Redesigning a minibinder for a Rhodospirillales carrier domain

The target is a carrier domain-containing protein from Rhodospirillales.

Target sequence: MENKKSVIPALIEFFHEELGVESAALAVDRSLFKSGLLQSIDFIMTVAFLEEEFVVSIPSEMREADKMDTIAQIAELIGALKP

Starting binder sequence: NNSLSSSLESSLKEFDKELERFVKQFNRKYGSKIRMKKAEVSLKGGKVVAEMELKKSDKISEEKAKKYGDLSKDFLVKKKEEALKAAQ

Here is the predicted structure of the unmutated complex.
């Protein structure tokens, strides 16, 4: 299945290509930040990527690791913010 | 400030460690595009304020560098506010 603006594939590619995370480590329901797989600085870069790639503005109260701790959670958040 | 000294000092010391780690990791991982030269988070007029000096390379636009800086400041302000509240 190919979707031009699909969040999950784009996020996996970003984590692999820009943040250097092995693709095998990137299950959609695996903890990213609470587990230590990604660090706080990676969270900043992830937010910036998402807002630019999907043309959304993530509310400040949603820019928290416990709300964006899995690829699935992020995809759900971005899907809710898209027009 | 004997009533708050132990808890507050511990929380602020932990925040200072988090800030130092944040800057080190940022520069280690992203330093070829943008370096964080100075970062301080302090109380000014009763408000938590982040101040940050960034040096960008030609590989990243000024707009993107500003965005990374603003998001970093917001994140660090929230972390210090949490540390101060946890000490209360």
């Amino acid at each position: 299945m190919e979707n031009k603006k699909s969040v999950i594939p784009a996020l996996i590619e970003f984590f692999h290509e820009e943040l250097g995370v092995e693709s095998a480590a990137l299950a959609v329901d695996r903890s990213l930040f609470k587990s230590g797989l990604l660090q706080s600085i990676d969270f900043i870069m992830t937010v910036a990527f998402l807002e630019e790639e999907f043309v959304v503005s993530i509310p400040s109260e949603m820019r928290e690791a416990d709300k964006m701790d899995t690829i699935a959670q992020i995809a759900e958040l971005i899907g809710a913010l898209k027009p | 400030n004997n009533s708050l000294s132990s808890s507050l000092e511990s929380s602020l010391k932990e925040f200072d460690k988090e800030l130092e780690r944040f800057v080190k990791q940022f520069n280690r991982k992203y330093g070829s595009k943008i370096r964080m030269k100075k970062a301080e988070v302090s109380l000014k007029g009763g408000k938590v304020v982040a101040e940050m000096e960034l040096k960008k390379s030609d590989k990243i636009s000024e707009e993107k560098a500003k965005k990374y800086g603003d998001l970093s400041k917001d994140f660090l302000v929230k972390k210090k506010e949490e540390a101060l509240k946890a000490a209360q």

All structures and outcomes here come from computation, and none has been measured.

The first variant changes the binder's K to G at position 67 and S to Y at position 72, and predicted binding is weaker. K67, in the second helix, lies against the target's A48 and E51 and forms a salt bridge with E51. Glycine has no side chain to do either job. Y72 rests on the target's I44, which serine only grazes, but that apparently cannot make up the loss. The binder's F22 also slips off the target's S40.

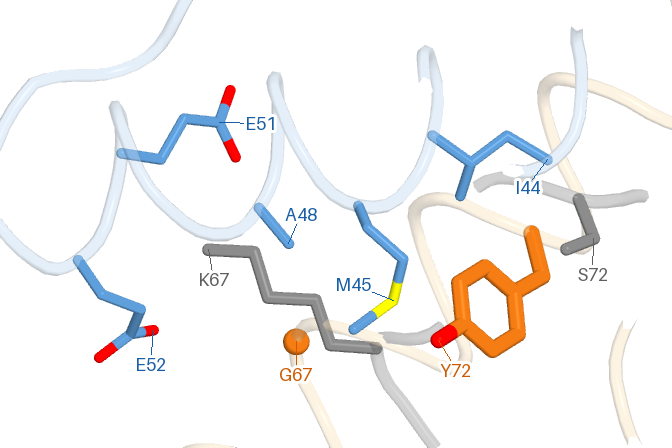
K to G at position 67 and S to Y at position 72 near the target's I44, A48 and E51, with old side chains gray, new ones orange and target residues blue. Here and below, any dashes link polar atoms that lie close in one sampled model; the text follows the consensus of the predictions, so the two can differ.

With F to Y at position 26 and L to W at position 71, predicted affinity is much lower. In the starting design, F26 in the first helix covers the target's I41 and M45, while L71 sits among its I44, V47, A48 and R63. The variant has no reliable modelled placement on the target. An added hydroxyl or a bulky ring could disrupt these largely greasy spots, and either change may be responsible.

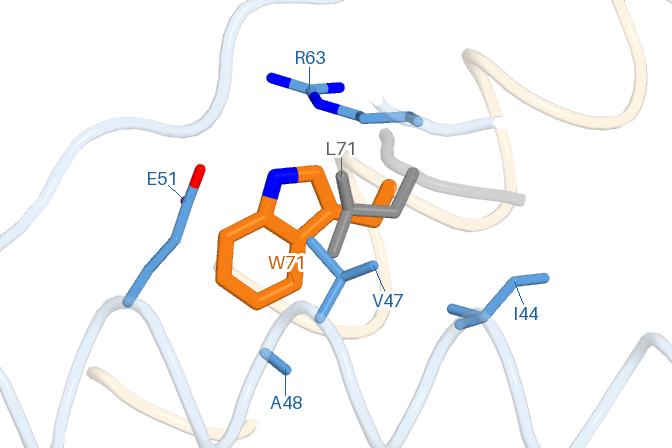
L to W at position 71, with the target's I44, V47, A48 and R63.

Changing S to K at position 6 and S to D at position 32 is computed to be favorable. Neither first-helix position holds a steady contact with the target before or after, and the binder's F75 loses touch with the target's F43, so the contacts do not explain the gain. Both changes carry forward into the best design so far.

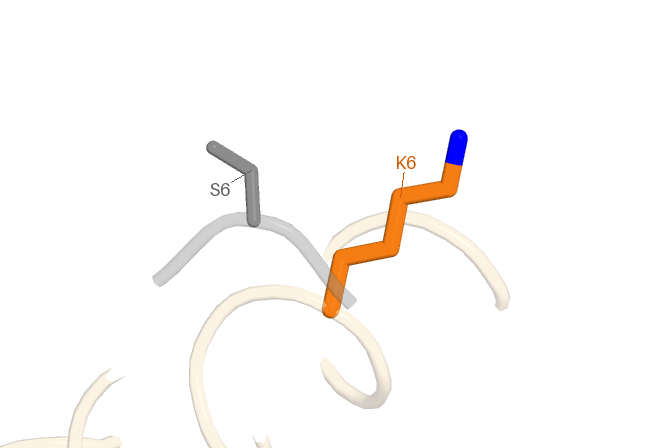
S to K at position 6, with no target residue close enough to draw.

Next come K to E at position 13 and E to P at position 62, which are predicted to be harmless but no help. These helix positions stay clear of the target, which may be why a charge reversal and even a proline are tolerated. Neither is kept.

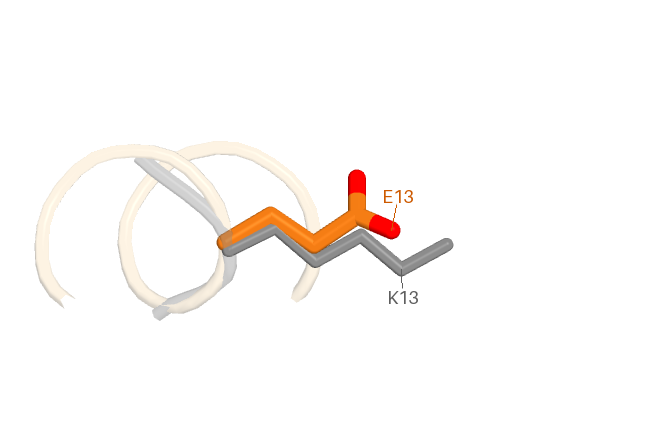
K to E at position 13, with no target residue in drawing range.

For Y to L at position 30 with A to G at position 87, predicted binding is much stronger. Y30, in the first helix, touches the target's L19, I41 and M45 and hydrogen bonds to its D42. Leucine keeps only I41 and M45. The binder's F26 also lets go of M45, and its K33 loses a salt bridge to the target's E18, so the gain does not come from added contacts. A compact, nonpolar side chain may simply fit this patch better. Position 87 makes no steady contact either way, but its share of the effect is unknown. This variant becomes the best design so far.

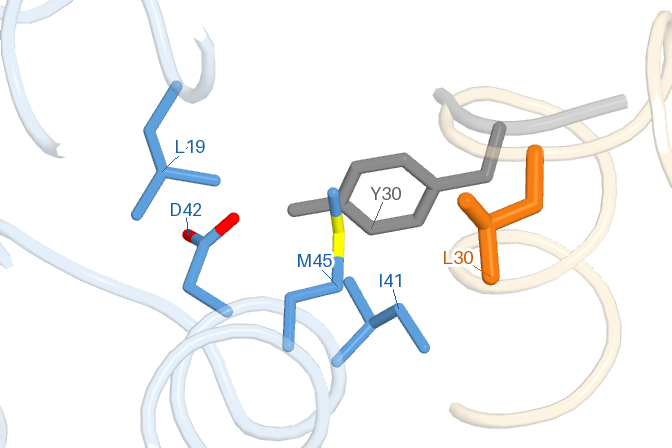
Y to L at position 30, with the target's L19, I41, D42 and M45.

Changing L to M at position 71 and F to L at position 75 is computed to be unfavorable. M71 still reaches the target's I44, V47 and A48 but misses R63, while L75 meets the target's S40 and I44 as phenylalanine does. The binder's K67 stops lying against A48 and E51, and its K78 loses a hydrogen bond to the R63 backbone. Shape seems to matter along this helix, since both replacements are still hydrophobic.

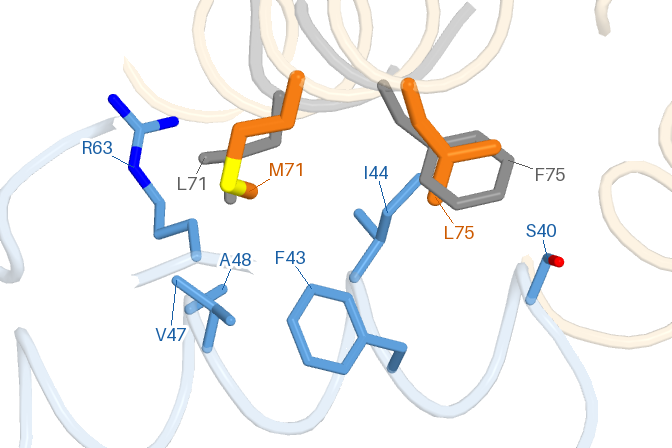
L to M at position 71 and F to L at position 75, with the target's S40, I44, V47, A48 and R63.

S to Y at position 42 and D to N at position 58 leave predicted affinity about the same. These binder positions, in a strand and a loop, do not engage the target in either form, and the changes are dropped.

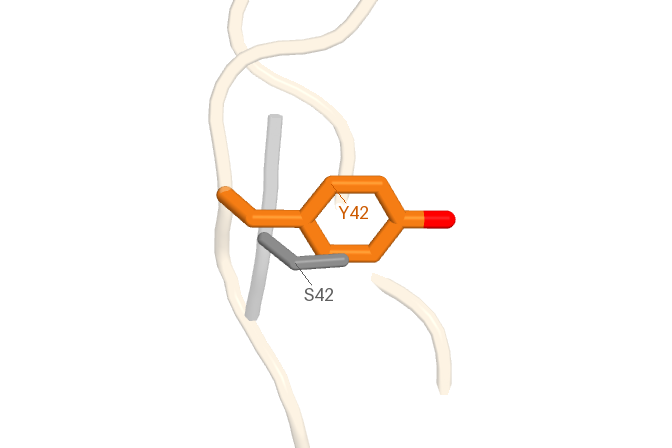
S to Y at position 42, with no target residue near enough to show.

The combination of F to W at position 22 and K to R at position 29 is predicted to be harmful. F22, in the first helix, rests on the target's S40 and I44. Tryptophan hydrogen bonds to S40 and moves onto I41, leaving I44. R29 preserves lysine's contacts with the target's I41 and M45 and its salt bridge to D42, and it adds packing and a backbone hydrogen bond at L19. The new bonds do not pay off, perhaps because the ring at position 22 no longer covers I44.

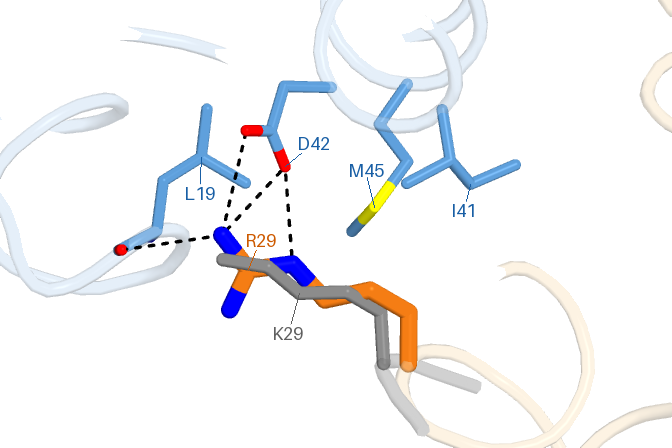
K to R at position 29, with the target's L19, I41, D42 and M45.

Predicted binding is weaker with Q to T at position 25 and F to V at position 26. The binder's Q25 hydrogen bonds to the target's Q39 and leans on both Q39 and I41, whereas the shorter threonine merely touches Q39. V26 still meets I41, though with a smaller side chain, and the binder's K67 loses its packing against the target's E51. Reduced reach around Q39 and I41 is a plausible cause.

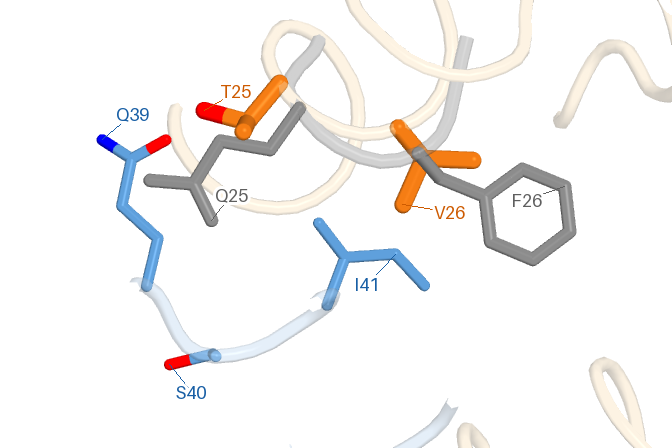
Q to T at position 25 and F to V at position 26, with the target's Q39, S40 and I41.

When F goes to G at position 22 and E to N at position 82, predicted affinity is far lower. Glycine gives up the ring's hold on the target's S40 and I44, and it also tends to loosen a helix. N82 removes a negative charge near the target's E64, which should relieve repulsion, so position 22 is the likelier source of the damage.

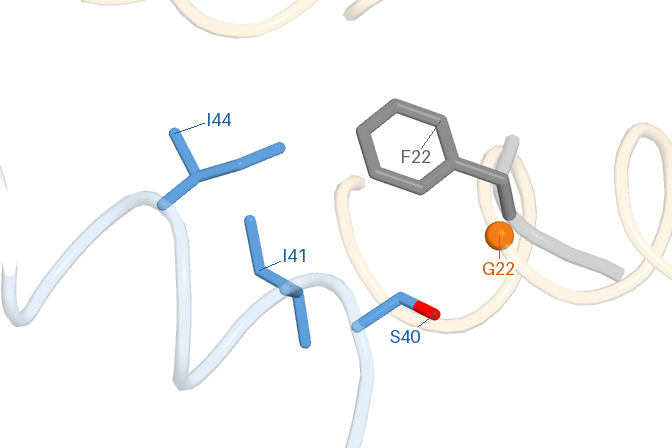
F to G at position 22, with the target's S40, I41 and I44.

K to R at position 64 with Y to M at position 68 is computed to be roughly neutral. Arginine maintains lysine's salt bridge to the target's E52. Y68 lies on the target's M45 and A48, while methionine takes I44 and M45, and the binder's K67 also comes off A48. Keeping the charge and trading one nonpolar contact for another seems to balance out. The best design so far stands.

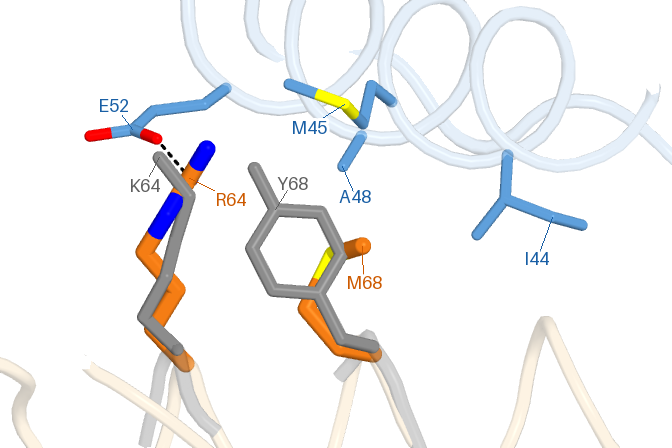
K to R at position 64 and Y to M at position 68, with the target's I44, M45, A48 and E52.

The pair K to E at position 67 and L to E at position 71 is predicted to be very harmful. E67 still touches the target's A48, but it loses the salt bridge to E51 and sits near the similarly charged E52. E71 gains a salt bridge to the target's R63, yet it approaches E51 and retains only I44 from leucine's packing. The binder's K78 also loses its bond to the R63 backbone. Acidic side chains probably suit neither this acidic stretch nor the hydrophobic surface beside it.

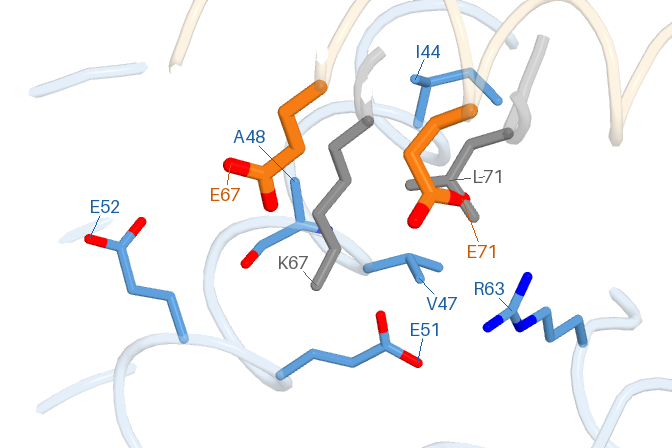
K to E at position 67 and L to E at position 71, with the target's I44, V47, A48, E51, E52 and R63.

Changing K to Y at position 29 and K to H at position 64 makes predicted binding much weaker. Y29 holds on to the target's I41 but loses M45 and the salt bridge to D42. H64 offers the target's E52 a hydrogen bond in place of a salt bridge. Both helices thus give up a positive charge facing an acid, which likely accounts for the drop.

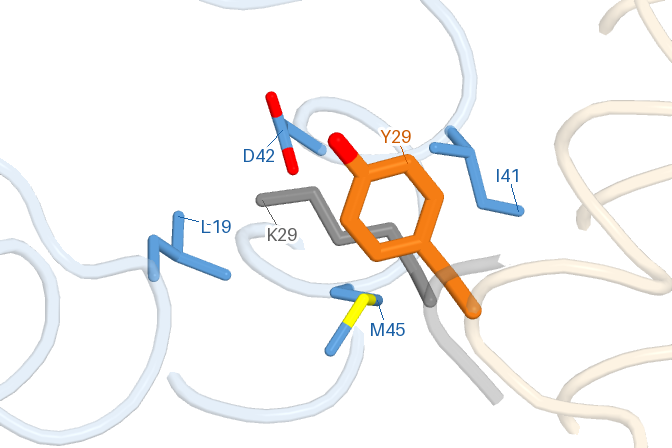
K to Y at position 29, with the target's I41, D42 and M45.

F to W at position 22 together with K to W at position 29 is computed to be strongly unfavorable. The modelling settles on no dependable complex, so the new contacts are unknown. W22 does yield a defined complex when paired with R29, which suggests that a bulky, uncharged ring is a poor substitute for the lysine facing the target's D42.

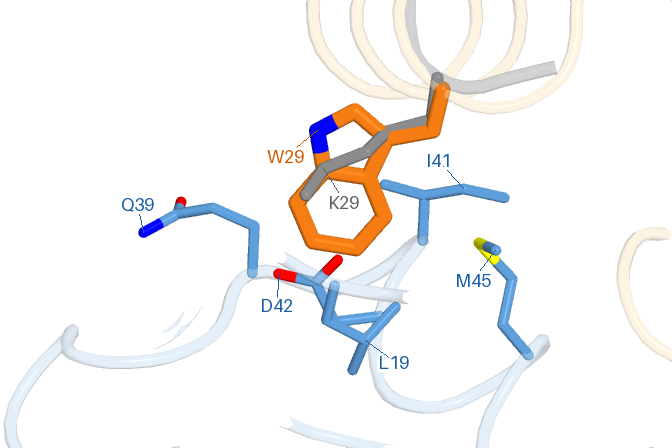
K to W at position 29, with the variant laid onto the earlier design's pose beside the target's I41, D42 and M45.

Predicted affinity is essentially unchanged by K to E at position 13 and M to I at position 36. Neither the helix position nor the strand position has a lasting contact with the target, and the changes are set aside.

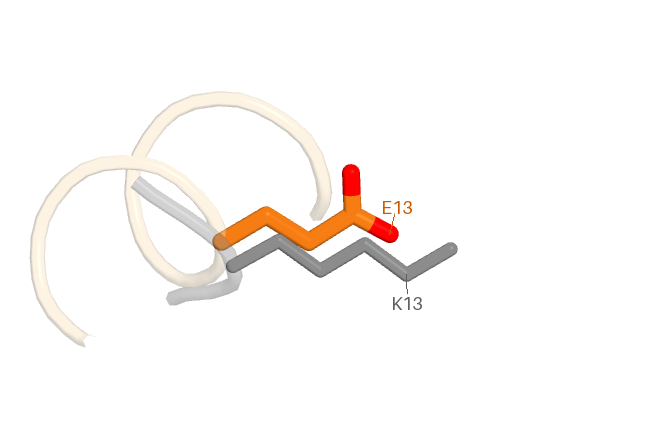
K to E at position 13, with no target residue close enough to appear.

With F to D at position 22 and K to Y at position 29, predicted binding is far weaker. The variant cannot be placed on the target with any certainty. Aspartate puts a charge where a ring covered the target's S40 and I44, and tyrosine removes the charge that paired with its D42. Both could plausibly contribute.

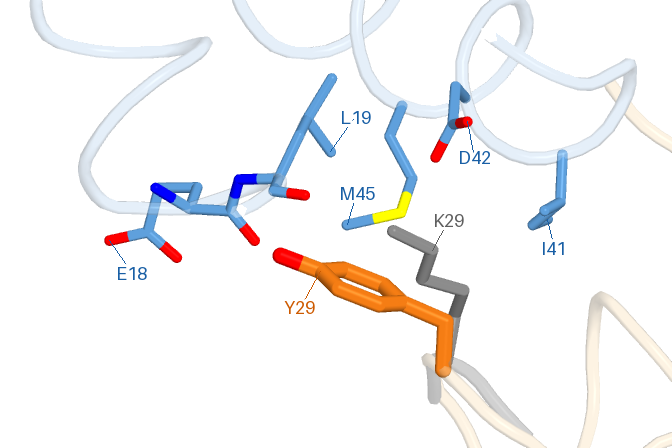
K to Y at position 29, with the variant overlaid on the earlier design's pose near the target's I41, D42 and M45.

The best design overall carries S to K at position 6, Y to L at position 30, S to D at position 32 and A to G at position 87. Its predicted binding is much stronger than that of the starting design, and its interface is modelled with confidence.

Final binder sequence: NNSLSKSLESSLKEFDKELERFVKQFNRKLGDKIRMKKAEVSLKGGKVVAEMELKKSDKISEEKAKKYGDLSKDFLVKKKEEALKAGQ

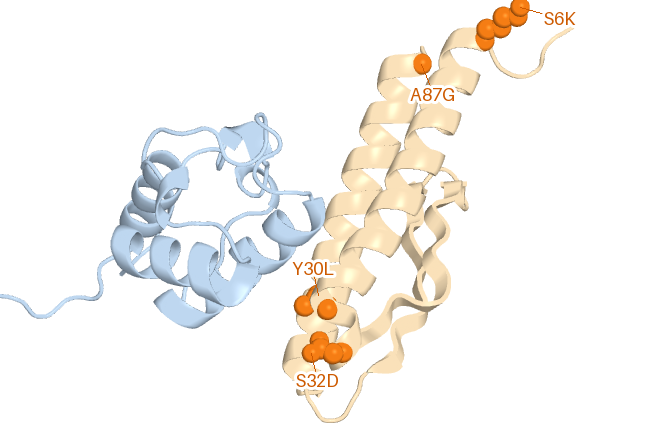
The whole final complex, with the target pale blue, the binder pale orange and the side chains that differ from the start as orange spheres.

The predictions favor a binder that covers the target's I41, I44, M45, V47 and A48 with well-fitted hydrophobic side chains. On the binder, that means phenylalanine at positions 22, 26 and 75, leucine at 30 and 71, and tyrosine or perhaps methionine at 68. Around this core, they favor positive charges at binder positions 29, 64 and 67, facing the target's D42, E52 and E51 respectively, with lysine at each and arginine apparently acceptable at 64. The binder's Q25 supplies a hydrogen bond to the target's Q39. Its D74 and K78 pair with the target's R63 and E64, though neither was varied.

Because the changes came in pairs, advice on any single position is an inference. The predictions argue against acids at binder positions 22, 67 and 71, aromatic rings at 29, glycine at 22 or 67, and tryptophan at 22 or 71. They also warn against chasing extra hydrogen bonds or salt bridges at the expense of the hydrophobic fit.